Substitutions in an antibody Fv modelled against an EfeO-type cupredoxin-like domain

A lysine in a surface loop is the most distinctive residue of this site on the EfeO-type cupredoxin-like domain-containing protein of Candidatus Azambacteria, of which the sequence below may be one domain. The structures and binding effects described here are credible, but all were computed and none was measured.

Target sequence: MHQVLIKNSVYAPPTIIVKSGDTIQWINQDKVSHTTTSVKGLFNSGTIQSGGKWVYKINLKKGVYQYYCAIHPNKMKGTLTVE

Starting Fv: VH: EVKLLESGGGLVQPGGSLKLSCAASGFTFSDHNMNWVRQAPGKGLEWIGEIGKPGTIINYTPSLKDKFIISRDNAKNTLYLQMIKVRSEDTALYYCVRETTGESYGFSWGQGTLVTVSA VL: QAVVTQESALTTSPGETVTLTCRSSTGAVTDSHLANWVQEKPDHLFTGLIGGTNKRVPGVPARFSGSLIGDKAALTITGAQTEDEAIYFCALYYRFTYVFGGGTKLTVL

Backbone model:
């Protein structure tokens, strides 16, 4: 089980390393909504409300995947490494 | 049929600015990531950056970040490249490139527009 | 910063099978690098061939195929034709950036 916090419009940690089949949760600790959206369309949380979370079981092959917040796209970027 | 037509190239002096356009047709423009790529004379290809839908990601090659502004107008099916304080090394053919993701991947290329930076 | 490396030149003959490779300085090329192959013909005519490692762009001849071979992306031309004489670029996506290789000049004699 891995955790990424969303606070002050930042993913923390901004880079996470996992294995396929692992589970990650994104927890929104801000008062505004956020998303976890793949740059290349491989995953999308939809809207994560204030205080909400999104749980994702990794079904991706080994690689490095870029994601962002579709509400704050150029300020909020993250990287998901699957080993 | 996908069509990408670049325009706005020409002669510009060092330190000047220039805004390139790419008119897109034959696909739903607002559903695609769009890219700019350039080729200087006698050189290989250099990726400048990408832009997604409005309210989505914009990324640049890091060394080029302060030289260009990529934007789009989905109502006009048009991609833009604003060039800032151009230098002689910015002389190149500039290409509009559509990226497709999902079930069908690939690049669709425009014909290019020539920018010449000369004193 | 990532460096993408291709053979500088390859020679083949009509009817032969030839494989071009694309290597990343960041490690093994994976499907997440979204390998793209692009053909350049005179004068500066660029045609996308392959995207997403192995997905042929519509209208591209079936003799062009993409794959991963070992740690590299690969473009294979099965039954090369004289019109396939061109420069072939690969592009790899890594950490929000596409990087092009230097290109492979393919000669078909």
């Amino acid at each position: 089980m891995h955790q990424v916090l969303i606070k002050n419009s930042v993913y923390a940690p901004p880079t996470i390393i996992v294995k396929s089949g692992d589970t990650i949760q994104w927890i929104n600790q801000d008062k505004v909504s956020h998303t976890t959206t793949s740059v290349k369309g491989l995953f999308n949380s939809g809207t994560i409300q204030s205080g909400g979370k999104w749980v994702y079981k990794i079904n991706l092959k080994k690689g490095v995947y870029q994601y962002y917040c579709a509400i704050h796209p150029n300020k909020m970027k993250g990287t998901l490494t699957v080993e | 049929e996908v069509k990408l037509l670049e325009s706005g190239g020409g002669l510009v002096q060092p330190g000047g600015s220039l805004k390139l356009s790419c008119a897109a047709s034959g696909f739903t423009f607002s559903d695609h990531n769009m890219n700019w790529v350039r080729q200087a004379p006698g050189k290989g290809l250099e990726w400048i950056g990408e832009i997604g839908k409005p309210g989505t990601i914009i990324n640049y090659t890091p060394s080029l970040k302060d030289k260009f502004i990529i934007s789009r107008d989905n109502a006009k099916n048009t991609l833009y490249l604003q060039m800032i304080k151009v230098r002689s090394e910015d002389t190149a053919l500039y290409y509009c490139v559509r990226e497709t993701t999902g079930e069908s991947y690939g690049f669709s290329w425009g014909q290019g527009t020539l920018v010449t930076v000369s004193a | 910063q990532a460096v993408v490396t291709q053979e500088s030149a390859l020679t083949t003959s009509p009817g032969e099978t030839v494989t071009l490779t694309c290597r990343s300085s960041t490690g093994a090329v994976t499907d997440s690098h979204l390998a793209n192959w692009v053909q350049e013909k005179p004068d500066h005519l660029f045609t996308g061939l392959i995207g997403g490692t192995n997905k042929r762009v519509p209208g591209v001849p079936a003799r062009f195929s993409g794959s991963l071979i070992g740690d590299k992306a690969a473009l294979t031309i099965t039954g090369a034709q004289t019109e396939d004489e061109a420069i072939y670029f690969c592009a790899l996506y890594y950490r929000f950036t596409y990087v092009f290789g230097g290109g492979t000049k393919l000669t078909v004699l």

Residues are numbered sequentially along each chain. In the starting model that lysine, target K40, formed salt bridges with heavy-chain E50 and E99 and lay against light-chain L34 and Y93. Heavy-chain CDR-H2 covered target Y68, N74 and K77, while the light chain ran along target K61 to Q66. Each variant was compared with the parent sequence, meaning the best design up to that point.

Light-chain L34Q was predicted to destabilize the complex severely. The leucine had rested against target K40, and with glutamine no reliable binding arrangement emerged. A lysine has a long hydrocarbon stem beneath its charge, and a polar amide probably covered it poorly.

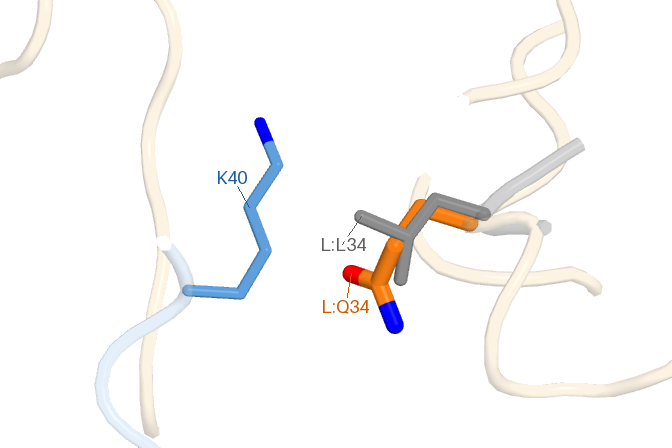
Light-chain L34Q beside target K40, with the old side chain in gray, the new one in orange and target residues in blue. The close-ups each come from a single predicted structure, whose polar contacts are dashed; a bond that most other predictions lack is treated as absent in the text.

Heavy-chain I57F was expected to help. Isoleucine had touched target Y68 and K77, whereas phenylalanine kept Y68 and reached V39 instead of K77. The broader ring plausibly spanned this nonpolar patch better, and the variant became the parent sequence.

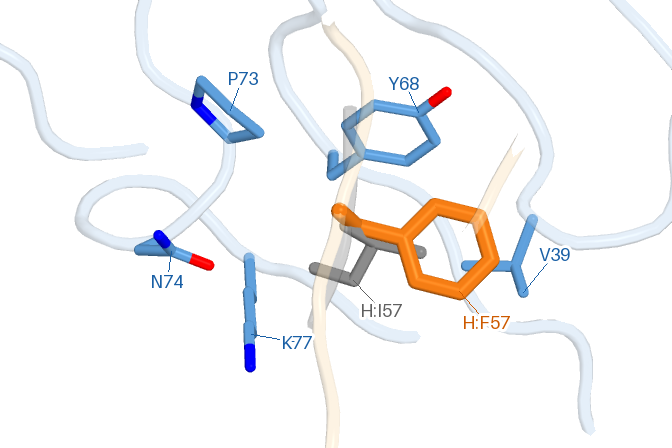
Heavy-chain I57F with target V39, Y68, P73, N74 and K77.

Heavy-chain N33F with light-chain Y93F was expected to be a much weaker binder. The asparagine had only grazed target V39 and K40. Both new rings met V39, and light-chain F93 retained the tyrosine's contacts with target K40 and Q66. Heavy-chain T56 shifted from target Y68 to N74. These contacts did not explain the loss, and neither substitution could be blamed alone.

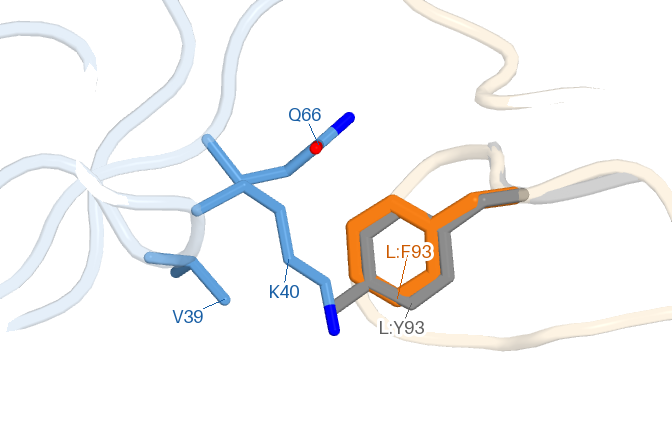
Light-chain Y93F with target V39, K40 and Q66.

Together, light-chain S32G and L34F were predicted to stabilize the complex. Glycine gave up the serine's hydrogen bond to the backbone of target V64 and its close fit against G63 and Y65. Phenylalanine extended the leucine's contact with target K40 to L42 and Y65. Heavy-chain T101 and the backbone of G102 also engaged target K40, although the salt bridges of heavy-chain E50 and light-chain D31 disappeared. Wider nonpolar coverage may have outweighed the lost polar bonds. Both substitutions were carried forward.

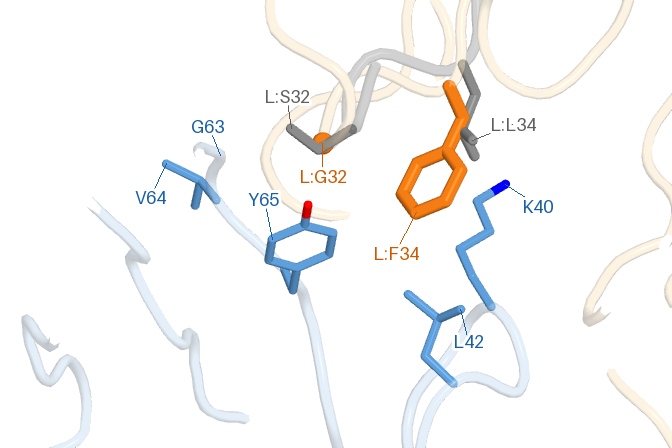
Light-chain S32G and L34F with target K40, L42, G63, V64 and Y65.

The heavy-chain combination E99G, E103K and Y105E was expected to hurt greatly. Glycine removed the salt bridge to target K40, glutamate lost the tyrosine's faint contact with K40 and L42, and position 103 made no lasting contact either way. Heavy-chain T101 also left the target lysine. Losing the countercharge was a likely cause, though it was not isolated.

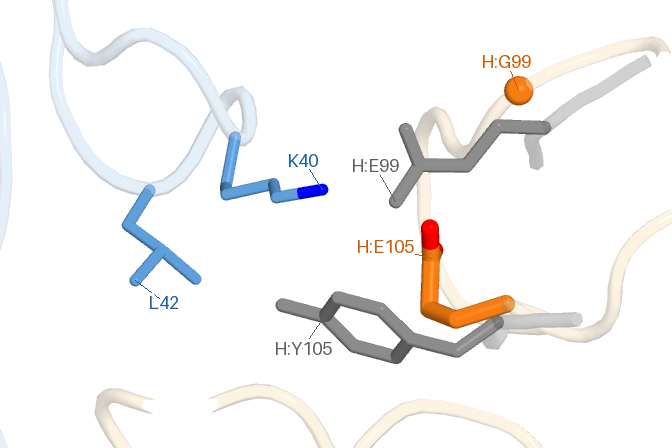
Heavy-chain E99G and Y105E with target K40 and L42.

Light-chain Y93L gave what was expected to be a far weaker binder. The tyrosine had lain across target V39, K40 and Q66, and the leucine variant could not be placed with confidence. Hydrophobicity alone apparently did not replace the tyrosine's flat surface and reach.

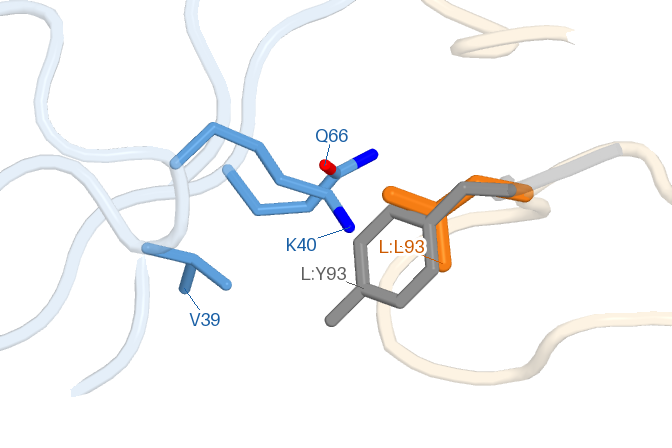
Light-chain Y93L, overlaid on the parent's pose, with target V39, K40 and Q66.

For light-chain F34A, the prediction was a strongly destabilized complex. Alanine still touched target K40 but no longer reached L42 or Y65. New contacts from heavy-chain Y105 and light-chain T30 did not make up the difference. This single substitution showed the importance of the ring in the parent sequence, presumably as a bridge between the lysine and those nonpolar residues.

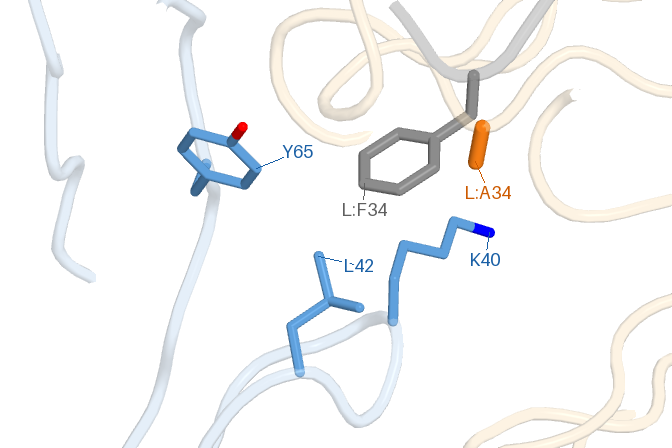
Light-chain F34A with target K40, L42 and Y65.

Pairing light-chain F34A with Y98F was also expected to hurt badly. Besides the ring at position 34, the variant lacked the hydroxyl through which light-chain Y98 had hydrogen-bonded to target K40, and its placement was uncertain. Because F34A was already damaging, the cost of the hydroxyl could not be judged.

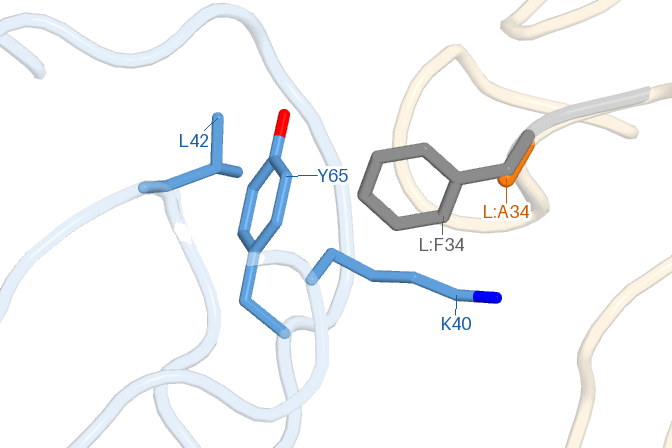
Light-chain F34A, overlaid on the parent's pose, with target K40, L42 and Y65.

Light-chain F96L was expected to be a weaker binder. Leucine stayed against target Q66 and K77 but lost the phenylalanine's contact with V39. Light-chain Y93 also parted from target Q66, and heavy-chain I58 lost its backbone hydrogen bond to target N74. The smaller side chain seemed to fill this space less completely.

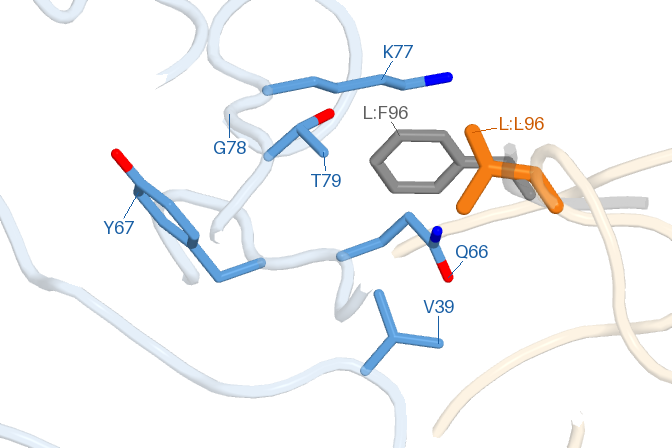
Light-chain F96L with target V39, Q66, Y67, K77, G78 and T79.

Heavy-chain G55R and T101Y, combined with light-chain Y93T, were predicted to destabilize the complex greatly. Arginine found no stable partner where glycine had brushed target A70 and P73. Heavy-chain Y101 added target G41 to the threonine's contact with K40, but neighbouring G102 lost its backbone hydrogen bond. Light-chain T93 scarcely reached target K40 and left V39 and Q66. That loss echoed Y93L, although any of the substitutions could have contributed.

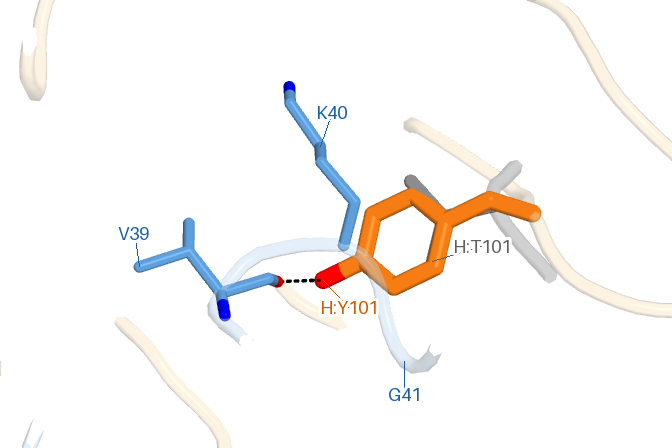
Heavy-chain T101Y with target V39, K40 and G41.

Heavy-chain T56S was expected to make little difference. Serine lay against target Y68 as threonine had, suggesting that the methyl group mattered little. The parent sequence was retained.

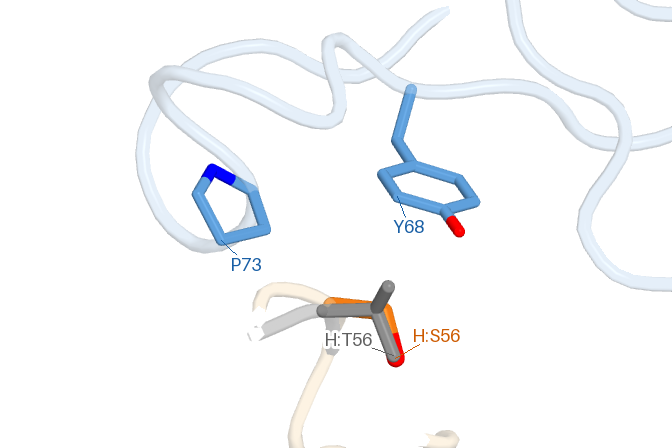
Heavy-chain T56S with target Y68 and P73.

With heavy-chain H32Y, G52N and T56N, the Fv was expected to be a stronger binder. Position 32 made no persistent target contact before or after. N52 hydrogen-bonded to target Y68, which glycine had not engaged. N56 traded the threonine's contact with Y68 for a hydrogen bond to the backbone of target A70 and a contact with P73. Heavy-chain F57 gained target P73 and K77, and heavy-chain Y105 bonded to the backbone of target K40, while the bond from heavy-chain I58 to target N74 was lost. Short amides appeared to suit the polar groups at this edge, though their separate contributions were unknown. All three substitutions entered the parent sequence.

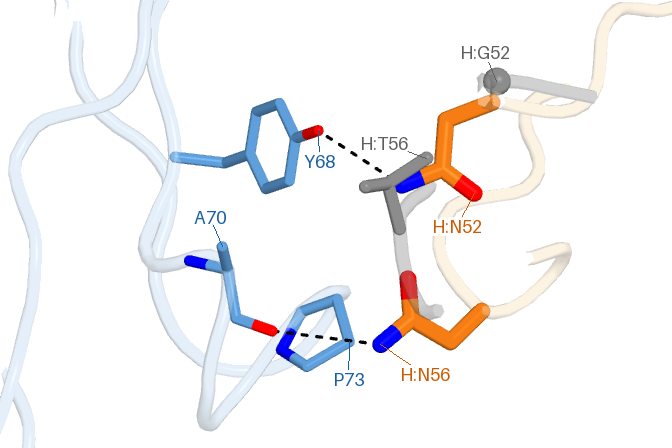
Heavy-chain T56N and G52N with target Y68, A70 and P73.

Heavy-chain N59E with light-chain F96Q was predicted to destabilize the complex substantially. The asparagine had hydrogen-bonded to target K77, and the phenylalanine had covered V39, Q66 and K77. No dependable model of the complex resulted. Glutamate could in principle pair with the lysine, but any such benefit did not rescue a variant that also exchanged the ring for a polar side chain.

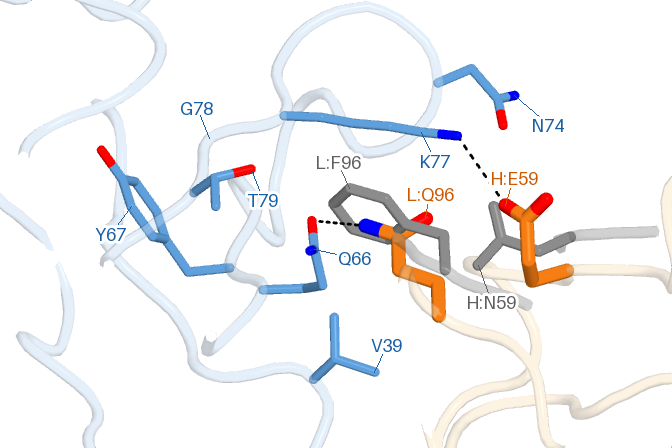
Light-chain F96Q and heavy-chain N59E with target V39, Q66, Y67, N74, K77, G78 and T79.

Light-chain Y98D was expected to hurt. The tyrosine had both leaned on target K40 and hydrogen-bonded to it, whereas aspartate kept no consistent contact. Despite its complementary charge, it was probably too short to reach the lysine.

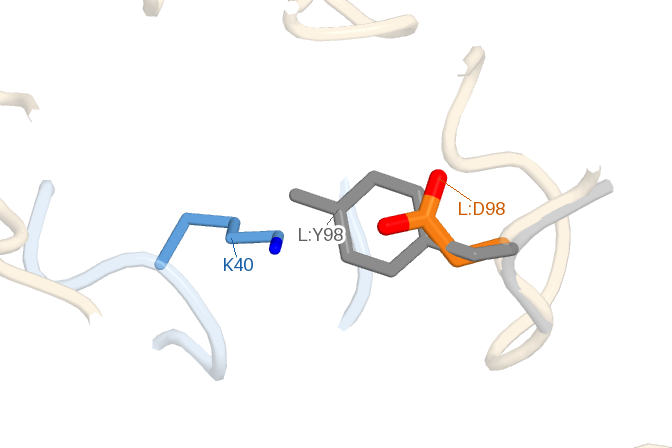
Light-chain Y98D with target K40.

A weaker binder was expected from heavy-chain F57S and I58Y. Of the phenylalanine's contacts with target V39, Y68, P73 and K77, serine kept only P73. Tyrosine, like the isoleucine before it, merely skimmed the target near N74. Heavy-chain Y105 and light-chain Y98 also fitted less closely against target K40. Loss of the ring at position 57 was the likelier cause, given the earlier result with I57F.

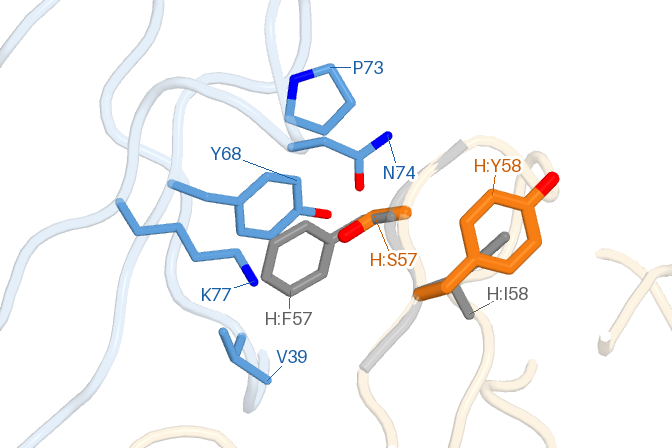
Heavy-chain F57S and I58Y with target V39, Y68, P73, N74 and K77.

Light-chain D31M and G32L were expected to hurt considerably. The aspartate had rested on target K61, and the glycine had sat lightly against K62 to Y65. The variant had no well-defined bound position. Leucine may have crowded the target backbone, or methionine may have been a poor neighbour for the lysine.

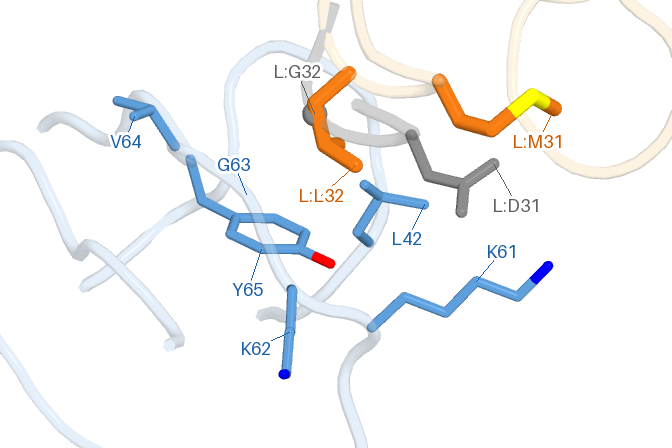
Light-chain G32L and D31M with target L42, K61, K62, G63, V64 and Y65.

The best design overall carried heavy-chain H32Y, G52N, T56N and I57F with light-chain S32G and L34F. It was predicted to be a much stronger binder than the starting Fv, and its interface was modelled with confidence.

Final Fv: VH: EVKLLESGGGLVQPGGSLKLSCAASGFTFSDYNMNWVRQAPGKGLEWIGEINKPGNFINYTPSLKDKFIISRDNAKNTLYLQMIKVRSEDTALYYCVRETTGESYGFSWGQGTLVTVSA VL: QAVVTQESALTTSPGETVTLTCRSSTGAVTDGHFANWVQEKPDHLFTGLIGGTNKRVPGVPARFSGSLIGDKAALTITGAQTEDEAIYFCALYYRFTYVFGGGTKLTVL

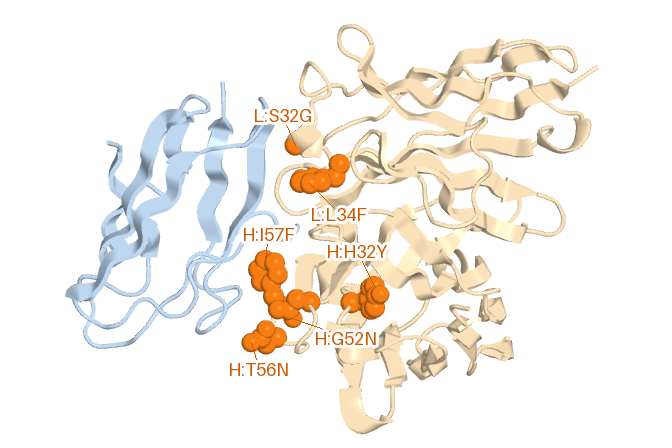
The whole final complex, with the target in pale blue, the Fv in pale orange and side chains that differ from the start as orange spheres.

The predictions favored a binder that enclosed target K40, with heavy-chain E99 supplying the countercharge, heavy-chain G102 and Y105 bonding to its backbone, and light-chain F34, Y93 and Y98 lying against it. They also favored aromatic side chains over the adjoining surfaces: light-chain F34 on target L42 and Y65, light-chain Y93 and F96 on target V39 and Q66, and heavy-chain F57 between target V39, Y68, P73 and K77. At the edge, the preferred design had asparagines at heavy-chain 52, 56 and 59, bonded to target Y68, A70 and K77, and a small residue at light-chain 32. The changes to avoid, on these predictions, were replacing the interface rings with smaller or polar side chains, and giving up an established contact for an acid merely because a target lysine was nearby.